The starting design was a 93-residue, three-helix minibinder that lay with its first and third helices against a type III toxin-antitoxin system toxin of the ToxN/AbiQ family, from Eubacteriales.

Target sequence: MLPKGYAYRIAFCVFRGFNMDIFELYVVNMKYVRNLKNIEKKRTGRTNTILSVSSQTHKEGRPFVGIIHMVSGMKYCIPFSSIEKKSKYLSMAENITFRKIKNDEGDVIGILNINNMIPVREEYISKFIIDELPTDSKEQADYKRKCKQELEWCNNNASEILRLATELHSIICENRSFKKRNICPNYKELEKECSKQKKISKRNIKKQLIRKTKP

Starting binder sequence: MRELFLEVYGLYQHLRVAMRRGNYEEAERVAARLIAAAEALIRRVARLIREASPRERANRKRLKVFRAALQGVREEAKQDLAEARRQLRRQRS

Modelled complex:
């Protein structure tokens, strides 16, 4: 009898040998994120559990790492934050809600905000353009290089990221005691909105047909 | 293949947590889903093995190792499913 997890670890190692990364970077649709913010504002009076997708300093938008498959059947993406906006995290001990992303020299280059993960569907995401373009400024090129380093870190730590995200989802959805609950959205309610958008799309098609038949 | 593997990967992690905590209702549900996801991925890998060109001998061998490992994941999930069901029966008796 093989130990638990033996076959799983082999499957993971072999999968990595196909030169396929576990994660990619995405940008999430702004209107969809605003809908999630509205849900959280109704629940808590605040929107601090949902990060904005627009970047005031980077036209590429906020990168999200994904895709994480939850037991609910929903897919999740996890946003990054810059050190400048999350500088207080540099002195904080890591916990289940975040990870400090470090380069090869040990410098923290970004924060992975696991608590701010959101459910997504394919129609609400697009690829983050990570390849440098001839029209990129030096600042834009440097930012894309940083994002590449962050993505590489995520792929090298994929097992841990998947474990943390799955555990956090379980904690919140099962209403277990958790000191940092106030910085986590209600994942079940967000999942309802993600699924409702699918239902609304079907209903919107019916509305379009009805309008075409009106005088 | 990548999407199916990510699903298996996530379900496996969730099953480990559910079994560790003795949440056998959740473990039963998760294990059943993991079995289905693993079977779907095994079928996809079997297709890729059949379609592999003769020049891809190393890739084909890697796919066969992957399939065998996935079959092991499926069997572990079946064992956990049976164990979860046994525990649920004890709780009801």
């Amino acid at each position: 009898m093989l130990p638990k997890g033996y076959a799983y670890r082999i499957a993971f190692c072999v999968f990595r040998g196909f030169n396929m990364d576990i994660f990619e970077l995405y940008v999430v649709n702004m209107k969809y994120v605003r809908n999630l913010k509205n849900i959280e504002k109704k629940r808590t009076g605040r929107t601090n559990t949902i990060l904005s997708v627009s970047s005031q300093t980077h036209k590429e938008g906020r990168p999200f790492v994904g895709i994480i498959h939850m037991v609910s059947g929903m897919k999740y993406c996890i946003p990054f934050s810059s050190i400048e906006k999350k500088s207080k995290y540099l002195s904080m001990a890591e916990n289940i809600t975040f990870r400090k992303i470090k380069n090869d020299e040990g410098d923290v280059i970004g924060i992975l905000n696991i608590n701010n993960m959101i459910p997504v569907r394919e129609e609400y995401i697009s690829k983050f353009i990570i390849d440098e373009l001839p029209t990129d400024s030096k600042e834009q090129a440097d930012y894309k290089r940083k994002c590449k380093q962050e993505l590489e870190w995520c792929n090298n730590n994929a097992s841990e990221i998947l474990r943390l995200a799955t555990e956090l989802h379980s904690i919140i959805c099962e209403n277990r005691s958790f000191k940092k609950r106030n910085i986590c959205p209600n994942y079940k309610e967000l999942e309802k909105e993600c699924s409702k958008q699918k239902k609304i799309s079907k209903r919107n098609i019916k509305k379009q047909l009805i309008r075409k038949t009106k005088p | 293949m990548r999407e199916l593997f990510l699903e298996v990967y996530g379900l496996y992690q969730h099953l480990r947590v559910a079994m560790r905590r003795g949440n056998y209702e959740e473990a039963e549900r998760v294990a059943a889903r993991l079995i289905a996801a693993a079977e779907a991925l095994i079928r996809r890998v079997a297709r890729l093995i059949r379609e592999a060109s003769p020049r891809e001998r190393a890739n084909r061998k890697r796919l066969k190792v992957f399939r065998a490992a996935l079959q092991g994941v499926r069997e572990e999930a079946k064992q956990d499913l049976a164990e979860a069901r046994r525990q649920l029966r004890r709780q009801r008796s």

The binder's Phe5 and Phe66 covered a hydrophobic patch formed by the target's Ala11, Phe12, Val14, Phe15, Phe18 and Ile22. Further along, the first helix met a more polar surface around target Thr166 and Glu167, while the third reached target Lys4. All structures and effects on binding described here were computed rather than measured, and may be mistaken.

The first candidate, Leu6Asn/Arg21Asp, scored below the starting design. In the binder's first helix, Leu6 had rested on target Ile22 and His69, and Arg21 had formed a salt bridge with target Glu167. The variant could not be placed reliably on the target. Losing either the hydrophobic contact or the charge pair might have been responsible.

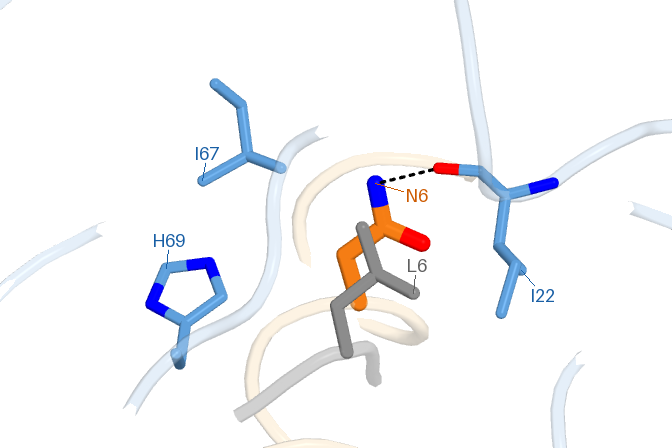
Leu6Asn beside target Ile22, Ile67 and His69, with the old side chain in gray, the new one in orange and target residues in blue. Here and below, any dashes link polar atoms that lie close in one sampled model; the text goes by what most predictions agree on, which may be fewer bonds.

Computed binding went down with Glu76Gly. This third-helix glutamate had lain against target Lys4 and hydrogen-bonded to the backbone of target Gly5. No dependable pose emerged for the variant, but glycine offers no side chain for such contacts and also tends to loosen a helix.

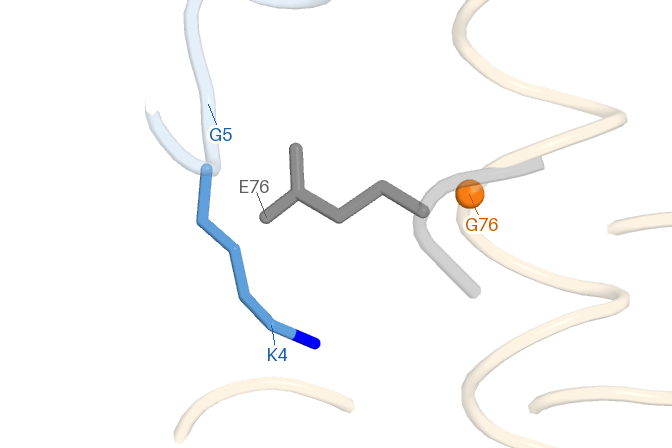
Glu76Gly with target Lys4 and Gly5.

Arg2Thr/Glu7Arg weakened the modelled interaction. Near the start of the first helix, Arg2 had touched target Phe15 and Glu24 and hydrogen-bonded to the target backbone at Asp21 and Ile22, while Glu7 had leaned on target His69. Threonine was probably too short to replace the arginine, although the new pose was uncertain and neither substitution was tested alone.

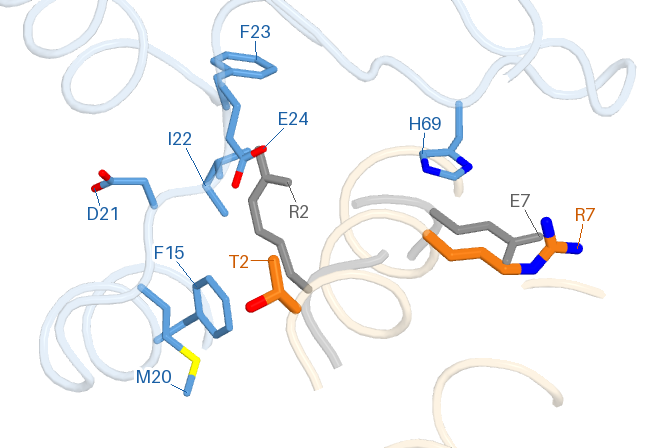
Arg2Thr/Glu7Arg among target residues including Phe15, Asp21, Ile22, Glu24 and His69.

Arg21Tyr scored above the starting design and became the running best. The arginine had paired with target Glu167, but had also held its positive charge against target Arg176. Tyrosine lay against both and hydrogen-bonded to Glu167, which suggested that a neutral side chain could keep a polar link while avoiding the repulsion. Elsewhere, binder Tyr9 and Gln13 gained packing contacts, and Tyr9 lost a hydrogen bond to target Ser159.

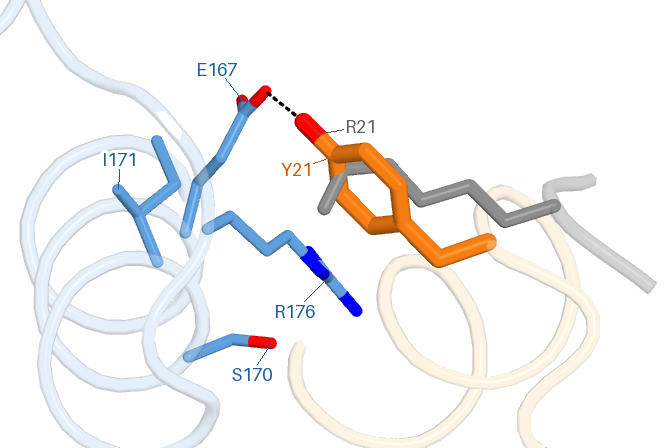
Arg21Tyr with target Glu167, Ser170, Ile171 and Arg176.

With Phe5Tyr added to this design, computed binding fell. The first-helix ring stayed on target Ala11, Phe15 and Ile22 but no longer met target Phe12. A hydroxyl group may have been costly to accommodate in such nonpolar surroundings.

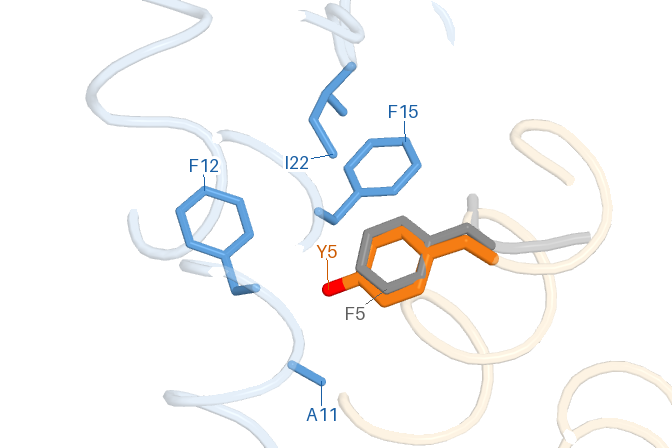
Phe5Tyr with target Ala11, Phe12, Phe15 and Ile22.

Phe66Ile scored far below the running best. From the third helix, the phenylalanine had spanned target Ala11, Val14, Phe15 and Phe18, and without it no convincing arrangement of the complex was found. Hydrophobicity alone was apparently insufficient, perhaps because a smaller, branched side chain could not cover the same surface as a flat ring.

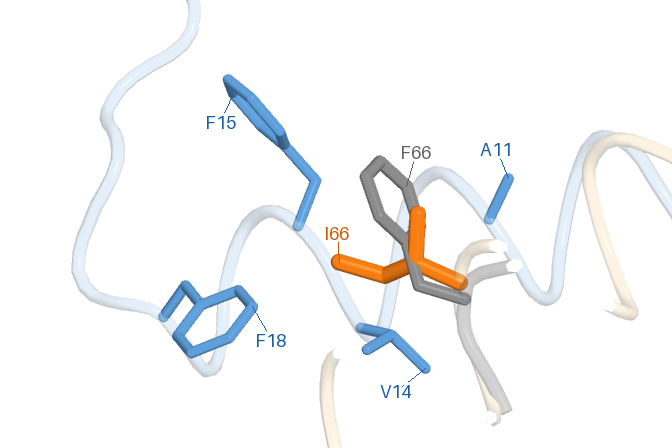
Phe66Ile with target Ala11, Val14, Phe15 and Phe18.

Leu6Asn, now tried alone, made the modelled interaction much weaker. In the running best, Leu6 had packed against target Ile22, whereas the variant had no well-defined placement. Asparagine is similar to leucine in size, so the likely problem was a polar amide facing a hydrocarbon side chain.

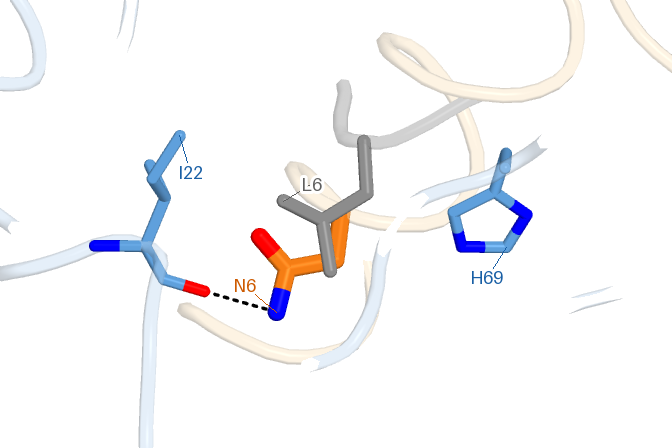
Leu6Asn with target Ile22 and His69.

Arg62Pro left computed binding about the same. The third-helix arginine had touched target Val14 and Phe18, and proline kept only the Phe18 contact. The Val14 contact therefore seemed dispensable, and even a residue that often disrupts helices was tolerated here, though it was not carried forward.

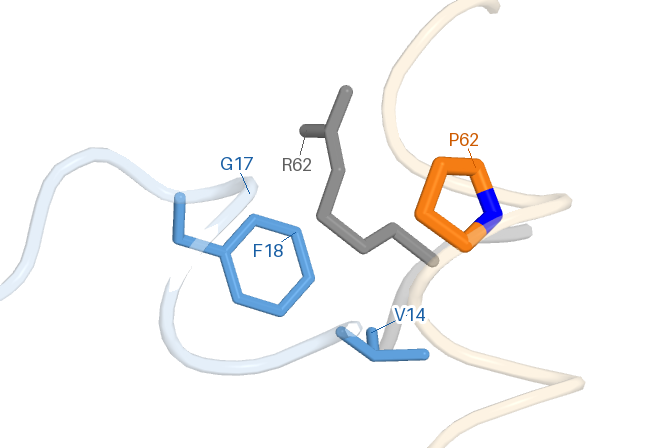
Arg62Pro with target Val14, Gly17 and Phe18.

Computed binding dropped sharply with Asp80Gln. The third-helix aspartate had formed a salt bridge with target Lys4, which neutral glutamine only grazed. Binder Arg16 also left Lys4 and came near another positive residue, target Arg163, while binder Val17 lost contact with target Glu167. The charge pair probably helped to hold this end of the binder in position.

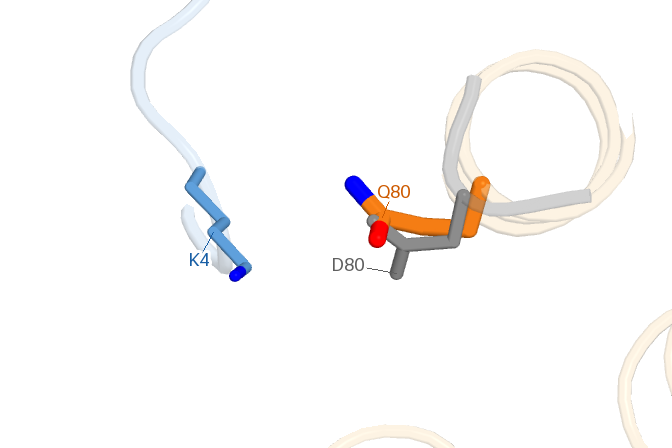
Asp80Gln with target Lys4.

Arg62Gln scored level with the running best and was not retained. Like proline, glutamine kept the contact with target Phe18 and gave up target Val14, again suggesting that neither the length nor the charge of arginine was needed.

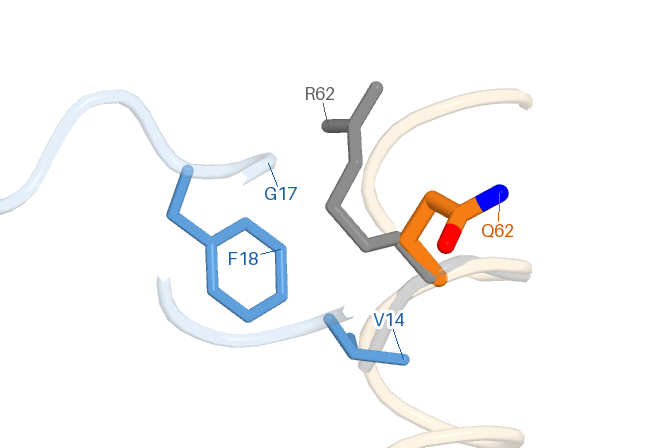
Arg62Gln with target Val14, Gly17 and Phe18.

The modelled interaction grew stronger with Glu26Gln, which was carried forward. In the second helix, the glutamate had sat near the similarly negative target Glu174. Glutamine removed that charge while keeping nearly the same shape, and settled against target Val71. Relief of repulsion was a plausible cause, although binder Arg2 also gained a contact with target Met20.

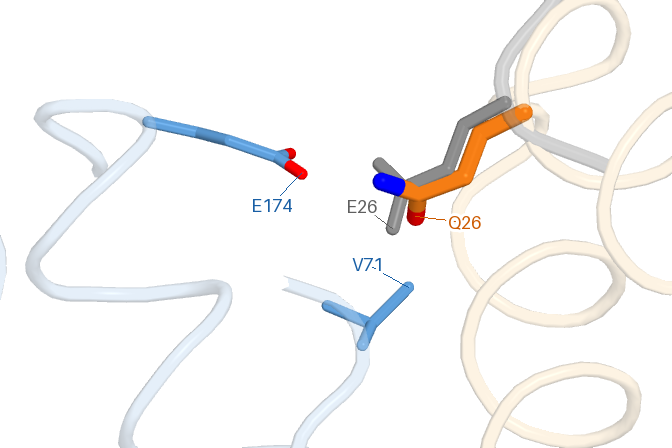
Glu26Gln with target Val71 and Glu174.

His14Asn raised computed binding and joined the running best. At this first-helix position, both residues hydrogen-bonded to the target backbone at His69 and Val71 and lay against target Met70, Val71 and Thr166, so the local contacts did not explain the gain. Elsewhere, binder Val30 reached target Val71, binder Arg20 was no longer close to target Arg163, and binder Arg2 lost target Met20, possibly reflecting a small shift in how the binder sat.

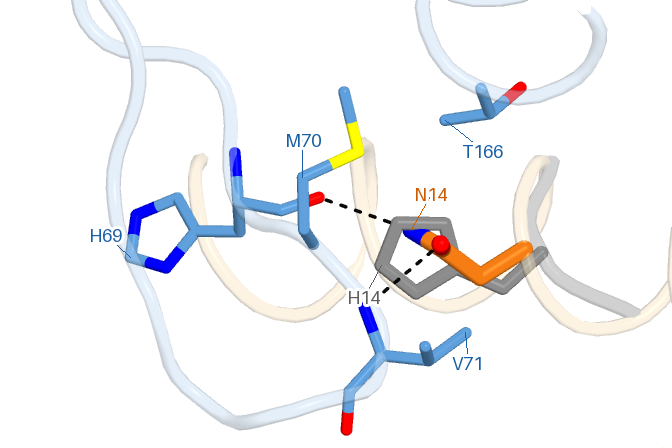
His14Asn with target His69, Met70, Val71 and Thr166.

The candidate Tyr12Trp/Arg33Pro scored below the running best. In the first helix, Tyr12 had rested on target Tyr8 and hydrogen-bonded to the backbone of target Gly5; tryptophan touched both but lost the bond. In the second helix, Arg33 had only brushed target Gly73, and proline made no lasting contact. Binder Gln13 and Val17 also lost some packing. The missing hydrogen bond or a helix disturbed by proline could each have accounted for the result.

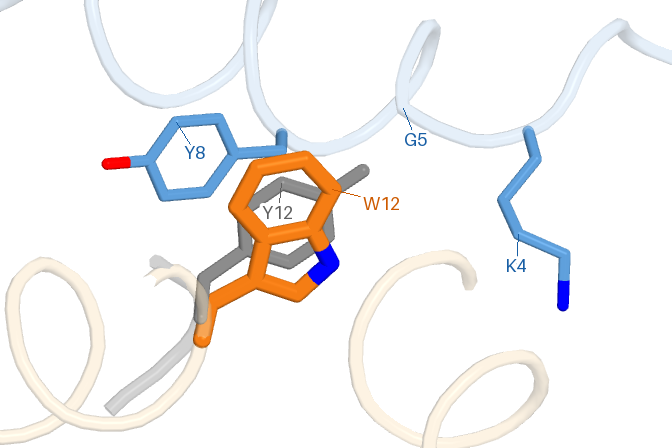
Tyr12Trp with target Lys4, Gly5 and Tyr8.

Phe5Tyr, applied to the updated running best, weakened the modelled interaction. This time tyrosine preserved the contacts with target Ala11, Phe15 and Ile22 and added a hydrogen bond to the backbone of target Phe12. The contacts alone did not account for the decline, but both trials of tyrosine were consistent with a penalty for burying its hydroxyl.

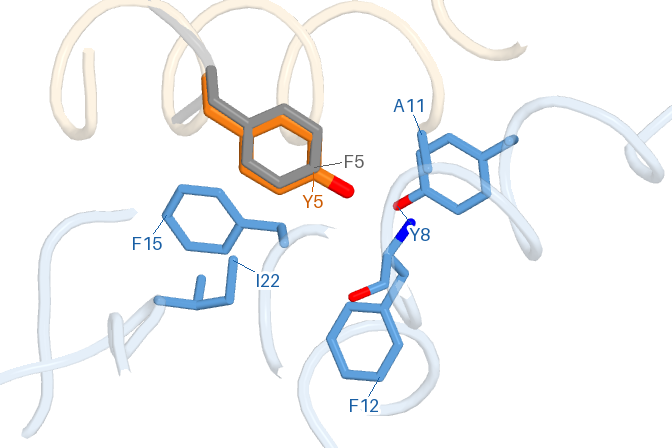
Phe5Tyr with target Tyr8, Ala11, Phe12, Phe15 and Ile22.

Ala40Arg made no appreciable difference to computed binding and was not kept. Neither side chain at this second-helix position had a persistent contact with the target, which probably explained why so large a change was tolerated.

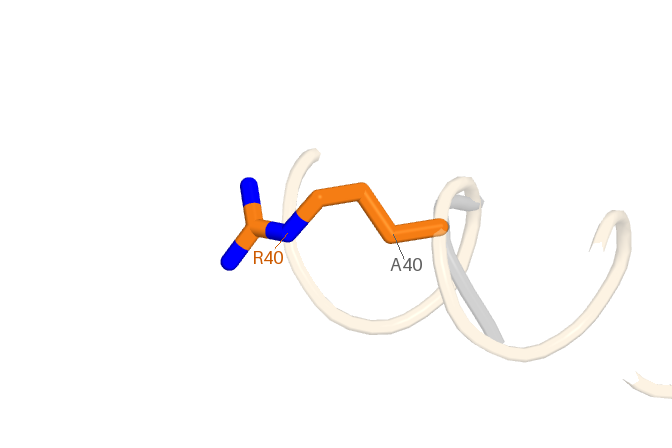
Ala40Arg, with no target residue close enough to be drawn.

With Leu70Met, the modelled interaction was essentially unchanged. Methionine turned a glancing contact between this third-helix position and target Ala11 into a fuller one, and binder Arg2 regained target Met20. The extra packing brought no evident benefit, and leucine remained.

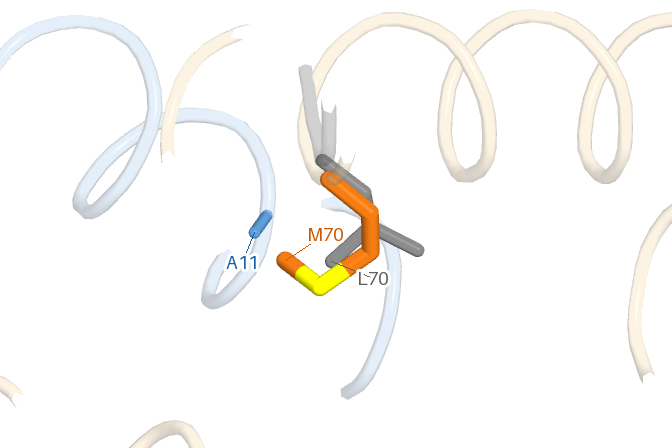
Leu70Met with target Ala11.

Ala69Lys sent computed binding far down. The small third-helix alanine had fitted against target Ile10 and Ala11, and the lysine variant could not be positioned with confidence. A long, charged side chain probably had too little room where the two helices met.

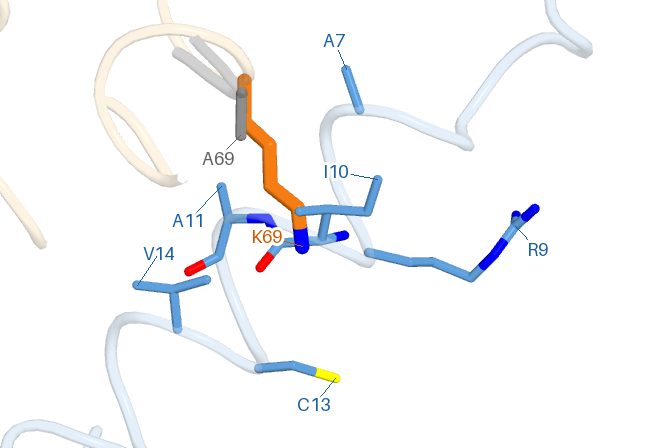
Ala69Lys laid onto the earlier design's pose, with target Ala7, Arg9, Ile10, Ala11, Cys13 and Val14.

Tyr9Ala/Asn23Asp scored above the running best, and both substitutions were kept. In the first helix, Tyr9 had contacted target Tyr8, Phe12, Ile22, Ala158, Ser159 and Leu162, with hydrogen bonds to Tyr8 and Ser159, whereas alanine only packed against Tyr8. In the loop after that helix, Asp23 replaced a hydrogen bond to target Glu174 with a close approach of like charges. Binder Gln13 gained packing on target Thr166, and binder Tyr21 lost its packing on target Glu167. These mostly unfavorable-looking changes did not explain the improvement. Removing a bulky ring may have eased crowding, but neither substitution could be credited separately.

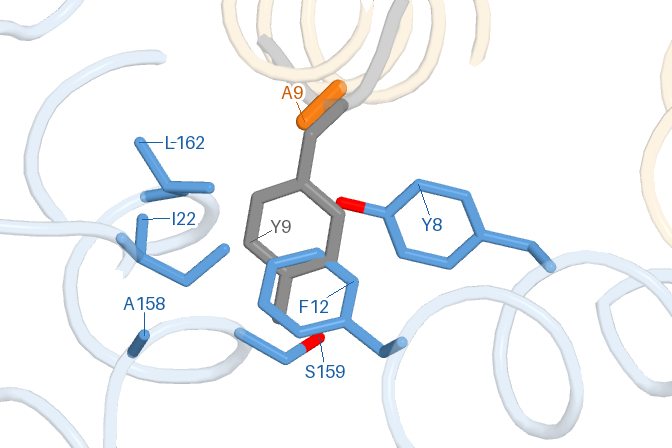
Tyr9Ala with target Tyr8, Phe12, Ile22, Ala158, Ser159 and Leu162.

The best design overall thus carried Tyr9Ala/His14Asn/Arg21Tyr/Asn23Asp/Glu26Gln. It scored far above the starting design, and its interface was predicted with confidence.

Final binder sequence: MRELFLEVAGLYQNLRVAMRYGDYEQAERVAARLIAAAEALIRRVARLIREASPRERANRKRLKVFRAALQGVREEAKQDLAEARRQLRRQRS

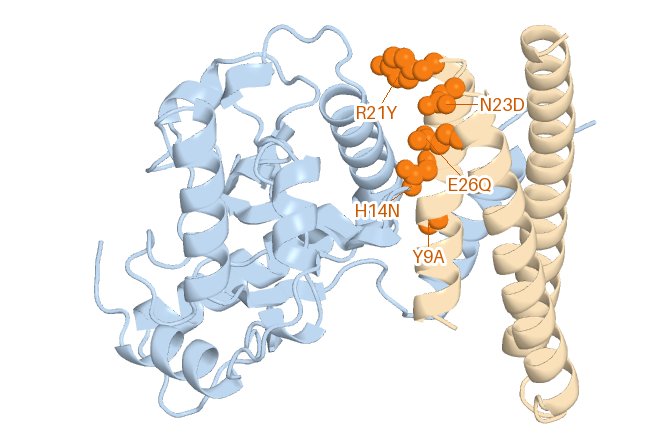
The whole final complex, with the target in pale blue, the binder in pale orange and the side chains that differ from the start as orange spheres.

Taken together, the predictions favored a binder that met the target's hydrophobic patch with closely fitting nonpolar residues: phenylalanine at binder positions 5 and 66, leucine at 6 and a small alanine at 69. Around this core they favored Asp80 paired with target Lys4 and Glu76 bonded to the neighboring target backbone. Arg2 and Tyr12 also appeared worth keeping, though the evidence came only from double substitutions. Facing target Val71, Glu167, Glu174 and Arg176, computed binding was higher with the neutral polar residues Asn14, Tyr21 and Gln26, while Ala9 and Asp23 were supported only as a pair. Binder positions 40, 62 and 70 tolerated the substitutions tried. The changes the predictions disfavored were adding polarity at 5 or 6, removing the ring at 66, placing a long charged residue at 69, and giving up the acidic side chains at 76 and 80.